Interviewer: The target is an MmcQ/YjbR family DNA-binding protein from Povalibacter: MIRTDEVIRLAMALPGTDEHDHWGHRGFRVGEHTYAVLWPVESIAILKLSQDDQHALLSMDPYTFTVDQWAEQGWTKVLLKGITSSDFADQLERAWRLVAPKSALKALDARRG

The starting nanobody, numbered sequentially, is: QVQLQESGGGLVQAGGSLRVSCAASGRIFSNYIIAWFRQAPGKEREFLAAMFSDGSTNYGDSVRGRFTISRDYAKNSVDLQLDGLRPEDTAVYYCAATPEADPFLPYSKIKYWGQGTQVTVSS

Predicted structure:
Amino acid sequence: MIRTDEVIRLAMALPGTDEHDHWGHRGFRVGEHTYAVLWPVESIAILKLSQDDQHALLSMDPYTFTVDQWAEQGWTKVLLKGITSSDFADQLERAWRLVAPKSALKALDARRG
Amino acid sequence: QVQLQESGGGLVQAGGSLRVSCAASGRIFSNYIIAWFRQAPGKEREFLAAMFSDGSTNYGDSVRGRFTISRDYAKNSVDLQLDGLRPEDTAVYYCAATPEADPFLPYSKIKYWGQGTQVTVSS
Repeated sequence: MIRTDEVIRLAMALPGTDEHDHWGHRGFRVGEHTYAVLWPVESIAILKLSQDDQHALLSMDPYTFTVDQWAEQGWTKVLLKGITSSDFADQLERAWRLVAPKSALKALDARRG
Repeated sequence: QVQLQESGGGLVQAGGSLRVSCAASGRIFSNYIIAWFRQAPGKEREFLAAMFSDGSTNYGDSVRGRFTISRDYAKNSVDLQLDGLRPEDTAVYYCAATPEADPFLPYSKIKYWGQGTQVTVSS
């Protein structure tokens, strides 16, 4: 299980991330590209993932990971009580990497270097 | 093409109520998100409420519990009931529509906007 306040902390730690309103939900973007949305009341995060990552998660744990009509665009619903903080952080970073510009990628790589 | 026209703005005393209406040309309830925004002088445009094609709704935190979005099939409109109005609610209120093809598009990409209706709340 991961708490909604930890989701926010993890997202805001990724370089270039800006929090924004998205239809009354909490969105996380780099530039104008939203990569994650948090629905705190429902305890759901929605991540923009590659098709390969999405398909792997749906196959591995279809209780925790689901999709709706936006699946082809990579949007993947994550039930927060069904995932660890460490696994969520990994998937969140993957989502961020799909939209992050080179400067943000370099900033994260520099922290690890 | 979608055309949107807001109405119902005006001057109201603090604590009062007002209903603003967004009339649409054509049928928009099956494939569009219809939403209300406002913009006060010197501020960025602020999300208030949305009506999704399945009839579900959501609200911005600043207005949750005070504002109510609804649709009127007879008038082909999406209305926003503004209750408990405060001077800080003074703004131009805008109706917007966007196809639900990608609901995560940024607000800067929303294609259809009304011209706005002024709401002024006096102290």

Designer: All structures and binding outcomes here are computational estimates, and none has been measured.

Interviewer: The first step is E to L at position 100 in CDR3, where the glutamate rests against target W70. Is that likely to harm binding?

Designer: Yes, a loss is predicted, so the starting design remains the parent sequence. The variant has no reliable pose, leaving the cause unclear.

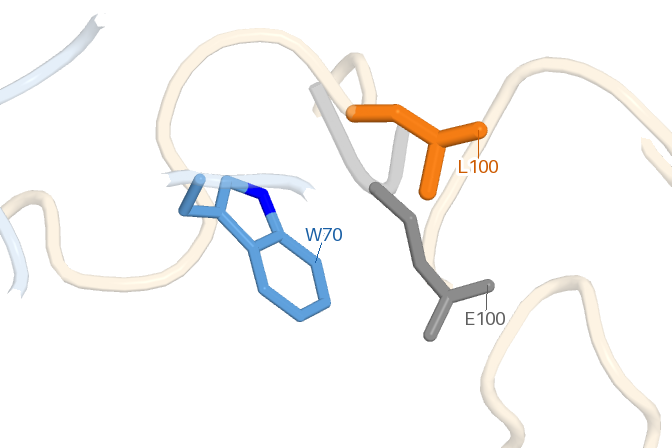
E to L at position 100 near target W70, with the old side chain gray, the new one orange and target residues blue. Only one of the repeated predictions is pictured each time, with dashes for its possible hydrogen bonds; the description keeps to bonds found in a majority of the models.

Interviewer: Next come F to E at position 104 and Y to L at 107, both in CDR3. F104 contacts target H22, V37, I46 and W75, while Y107 lies against and hydrogen-bonds to target D21 and W23. How does this compare with the parent sequence?

Designer: Predicted binding is worse, and the pose is uncertain. Charge in a largely hydrophobic patch could be costly, as could losing tyrosine's hydroxyl.

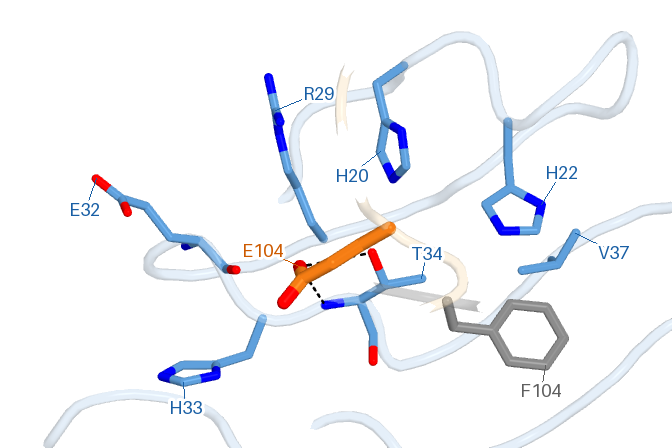
F to E at position 104, with target H22, E32, T34 and V37.

Interviewer: Can I safely order D to W at position 102 with F to L at 104? In CDR3, D102 only grazes target W70 and W75, which F104 also contacts in the case of W75.

Designer: No, binding likely drops. No dependable pose emerges, so I cannot separate the added bulk at 102 from the missing ring at 104.

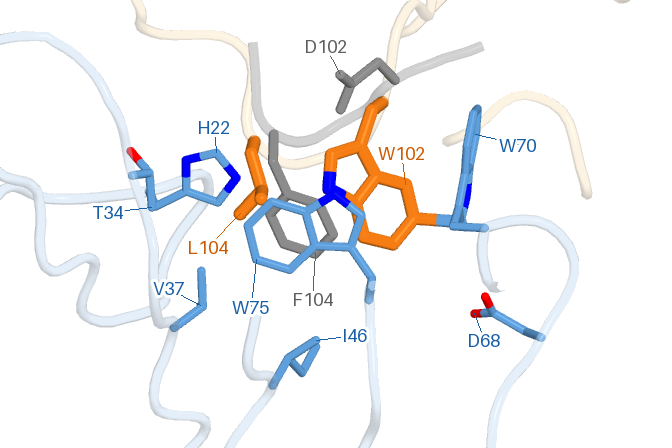
D to W at position 102 and F to L at 104, with target V37, I46, W70 and W75.

Interviewer: Is P to I at position 103 likely to hurt? This CDR3 proline touches target W70, and its backbone hydrogen-bonds to target H22 and W23.

Designer: No, a large gain is predicted, making this the parent sequence. Isoleucine keeps those interactions and adds packing against W23. Binder F104 also reaches W70, although F52 loses W23, E100 loses its packing on W70, and A101 loses a backbone bond to target Q73. A larger hydrophobic side chain probably fills the space between the tryptophans better.

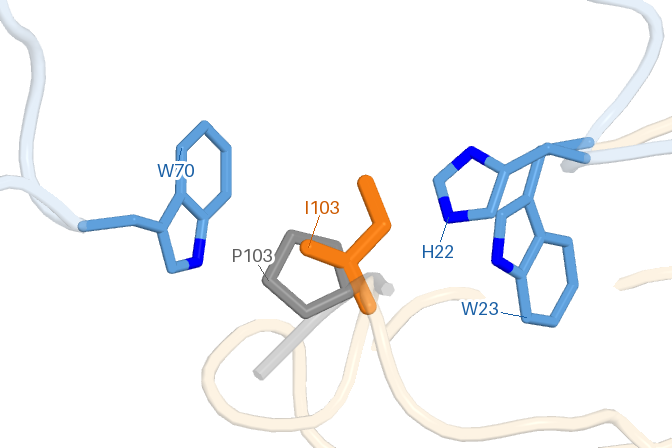
P to I at position 103, with target H22, W23 and W70.

Interviewer: How does Y to H at position 107 compare? The tyrosine packs against target D21 and W23, bonding to D21 and the W23 backbone.

Designer: It is predicted to bind far worse, with no trustworthy pose. Histidine is shorter and probably cannot reproduce the tyrosine's combination of packing and hydrogen bonding.

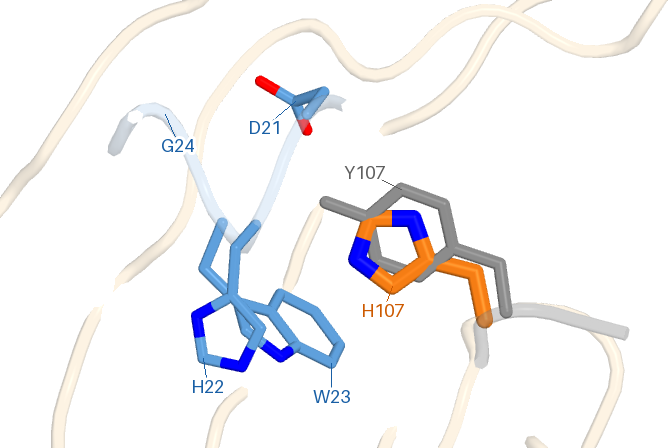
Y to H at position 107, with target D21, H22, W23 and G24.

Interviewer: Could I order A to E at position 50, in CDR2, with A to T at 101, in CDR3, without losing binding? A50 brushes target W23, and A101 brushes target W70 and Q73.

Designer: No, expect a steep drop. The binder's placement becomes uncertain. Glutamate may crowd W23 with a buried charge, but threonine could also contribute.

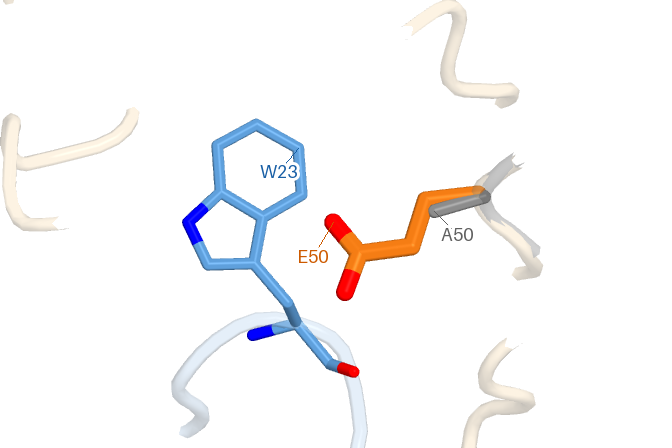
A to E at position 50 beside target W23, with the variant laid onto the earlier design's pose.

Interviewer: Are Y to M at position 59 and F to Y at 104 likely to be harmful together? Y59 in CDR2 skims target G24, and F104 contacts target H22, V37, I46, W70 and W75.

Designer: Yes, severely so in the prediction. M59 still skims G24, while Y104 loses I46 but keeps the rest. These modest changes don't explain so large a drop, and neither replacement can be singled out.

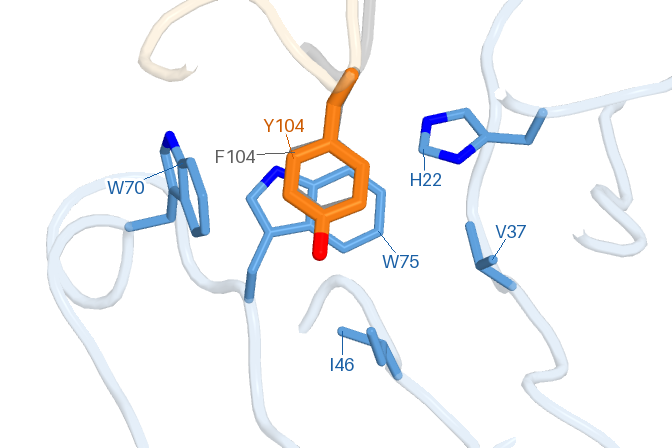
F to Y at position 104, with target H22, V37, I46, W70 and W75.

Interviewer: How do A to S at position 101 and I to Y at 103 fare? A101 lightly touches target W70 and Q73. I103 sits against target W23 and W70, with backbone bonds to H22 and W23.

Designer: Predicted binding improves, and the pair enters the parent sequence. Y103 keeps those interactions, adds packing against target H22, H25 and W39, and hydrogen-bonds to H25 and W39. S101 stays peripheral. Binder F104 loses H22, and Y107 stops packing against target D21. A ring plausibly suits this aromatic neighborhood, though serine may share the credit.

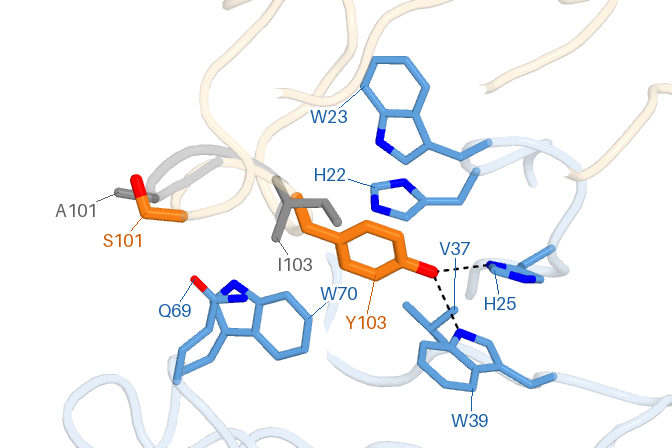
I to Y at position 103 and A to S at 101, with target H22, W23, H25, W39 and W70.

Interviewer: Is it safe to order T to S at position 98 with F to V at 104? T98 in CDR3 meets target W23, while F104 covers target V37, I46, W70 and W75.

Designer: No, binding likely falls sharply. S98 still meets W23. V104 gains a backbone bond to target T34 but retains only W75 from the old packing. Valine seems too small for this patch, although its effect is not isolated.

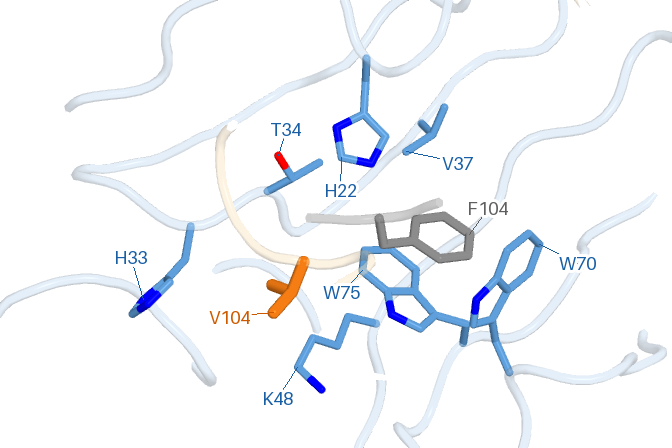
F to V at position 104, with target H22, T34, V37 and W75.

Interviewer: Would N to E at position 58 with F to L at 104 do harm? N58 in CDR2 touches target G24 and hydrogen-bonds to H25 and the W23 and G24 backbone. F104 occupies the same hydrophobic patch.

Designer: Yes, a large loss is predicted. E58 engages only target H25, and L104 only H22 and W75. Binder Y103 also loses its bonds to H25 and W39. New packing from A50 and Y107 apparently cannot compensate, and either replacement may be responsible.

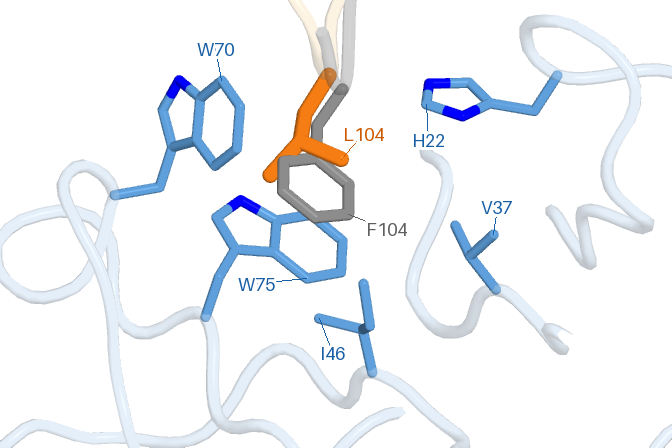
F to L at position 104, with target H22, V37, I46, W70 and W75.

Interviewer: How do F to L at position 29 and I to V at 34 compare? Neither CDR1 residue has a persistent target contact.

Designer: Predicted binding is comparable, so the parent sequence stays. The new residues also make no lasting contact, which probably explains the tolerance.

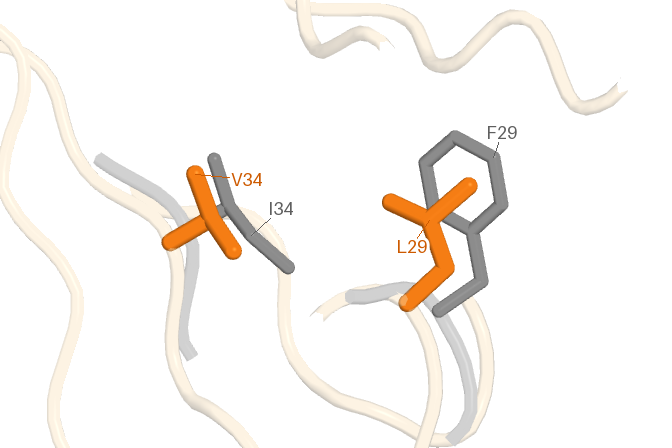
F to L at position 29 and I to V at 34, with no target residue close enough to draw.

Interviewer: Can I order N to L at position 58 with Y to W at 59 without worry? N58 hydrogen-bonds to target W23, G24 and H25, and Y59 grazes G24.

Designer: Yes, binding is expected to improve, and this becomes the parent sequence. L58 trades those bonds for packing against W23, while W59 makes only glancing contact. Binder A50 now packs against W23, F52 reaches target W70, and the S101 backbone bonds to Q73. F47 loses target D21, and Y103 loses its bonds to H25 and W39. Enclosing W23 in nonpolar groups may outweigh those losses, though both replacements arrive together.

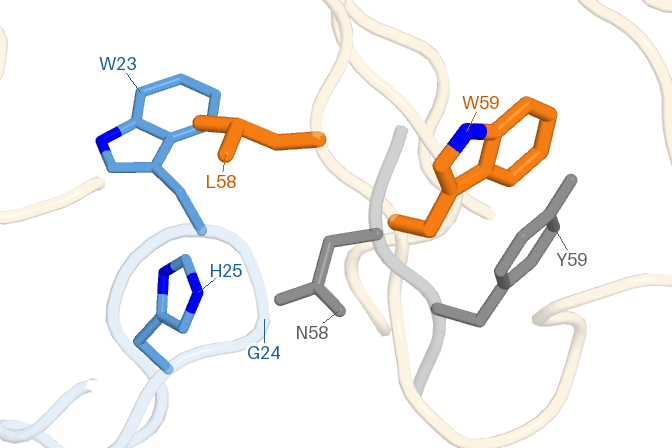
N to L at position 58 and Y to W at 59, with target W23, G24 and H25.

Interviewer: Is F to K at position 104 likely to be damaging? The ring now contacts target H22, V37, I46, W70 and W75.

Designer: Yes, predicted binding is much weaker, and no convincing pose remains. A flexible, charged chain probably suits this hydrophobic surface poorly.

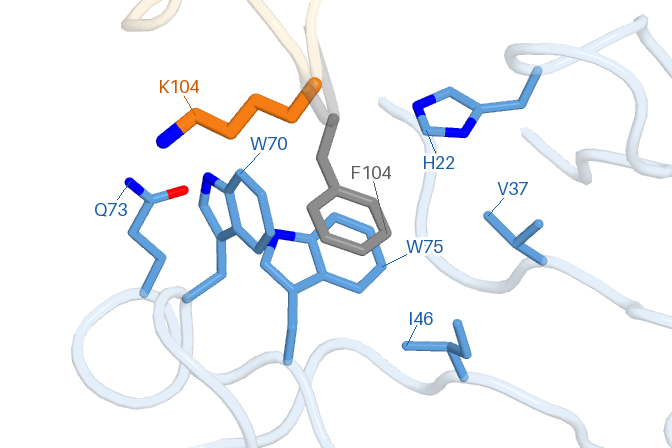
F to K at position 104, with target H22, V37, I46, W70 and W75.

Interviewer: How do F to L at position 52 and F to R at 104 compare? F52 in CDR2 leans on target W70, which also borders the patch under F104.

Designer: The pair is predicted to bind far worse. L52 hardly reaches W70. R104 forms a salt bridge with target D68 but packs only against I46 and W75. That bridge apparently cannot repay the removal of both rings.

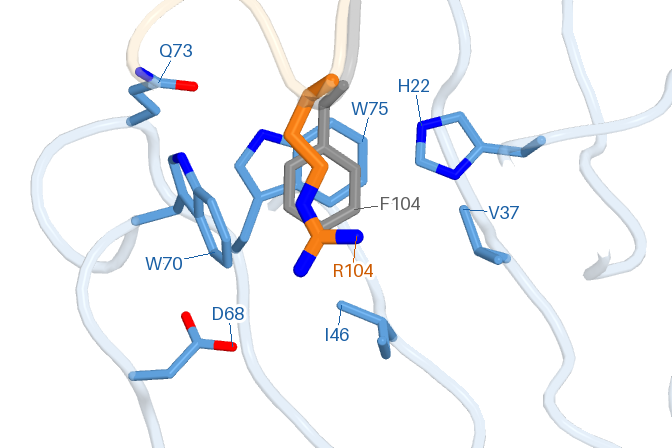
F to R at position 104, with target I46, D68 and W75.

Interviewer: Can I safely order F to M at position 104, replacing the ring that spans target H22, V37, I46, W70 and W75?

Designer: No, a major drop is expected. Methionine keeps only I46 and W75, although binder Y107 regains packing against target D21. With this replacement made alone, the result suggests that hydrophobicity is insufficient without a broad, flat shape.

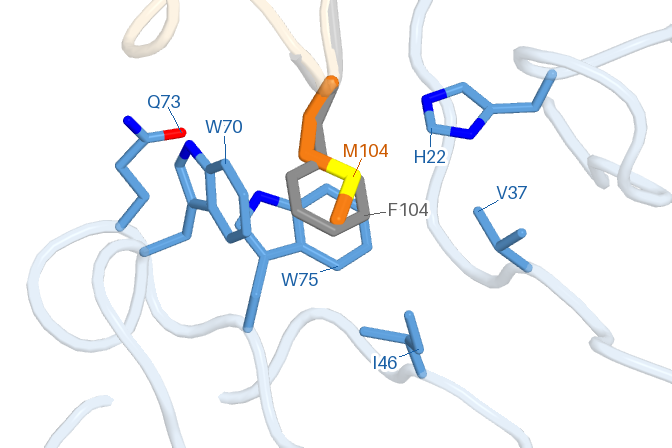
F to M at position 104, with target H22, V37, I46, W70 and W75.

Interviewer: Is F to Y at position 104, on its own in that same patch, likely to harm binding?

Designer: No, it is likely neutral, and the parent sequence keeps phenylalanine. Tyrosine preserves all the packing, so the ring appears to be what matters. The earlier loss with this replacement may reflect M59 or the different parent sequence.

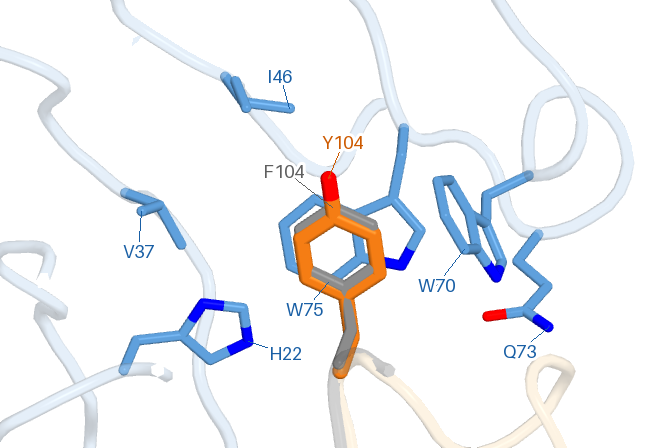
F to Y at position 104, with target H22, V37, I46, W70 and W75.

Interviewer: How do W to Y at position 59 and Y to F at 103 compare? W59 brushes target W23 and G24. Y103 lies against target H22, W23 and W70, with backbone bonds to H22 and W23.

Designer: Predicted binding is similar, so the parent sequence stands. Both new residues keep those contacts, though binder L58 loses its packing against W23. Neither the hydroxyl at 103 nor the larger ring at 59 seems essential.

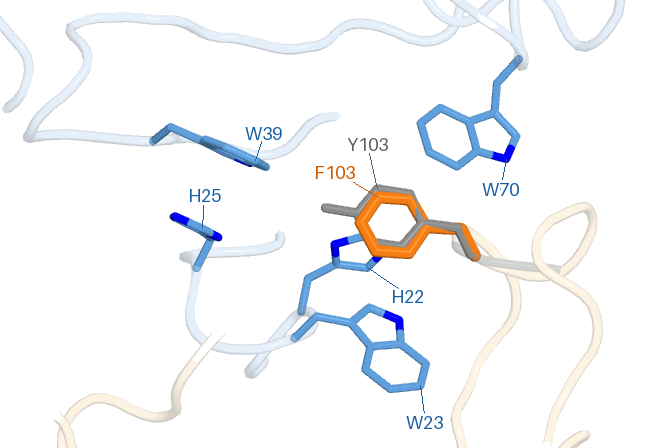
Y to F at position 103, with target H22, W23, H25, W39 and W70.

Interviewer: Which design is best overall?

Designer: The one carrying L58, W59, S101 and Y103, with a confidently modelled interface and far better predicted binding than the start: QVQLQESGGGLVQAGGSLRVSCAASGRIFSNYIIAWFRQAPGKEREFLAAMFSDGSTLWGDSVRGRFTISRDYAKNSVDLQLDGLRPEDTAVYYCAATPESDYFLPYSKIKYWGQGTQVTVSS

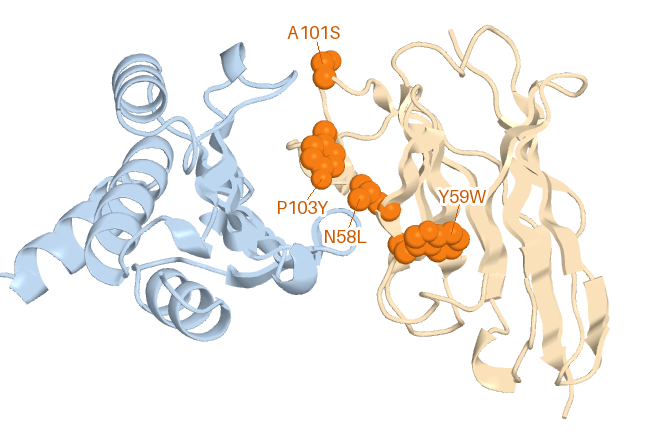
The final complex, with the target pale blue, the binder pale orange and side chains that differ from the start as orange spheres.

Interviewer: What does this target want from a binder?

Designer: The predictions favor a largely nonpolar cradle around target W23, formed by binder I33, A35, F37, F47, A50, L58, T98, Y103, Y107 and I110. They favor an aromatic ring at 103, against target H22, W23 and W70, and phenylalanine or tyrosine at 104, across H22, V37, I46, W70 and W75. Tyrosine is preferred at 107, where it bonds to target D21 and the W23 backbone.

They disfavor charged or nonaromatic residues at 104, histidine at 107 and, on the starting design, leucine at 100. Evidence from paired replacements is weaker, but advises against charge at 50 or 58 and against removing the ring at 52.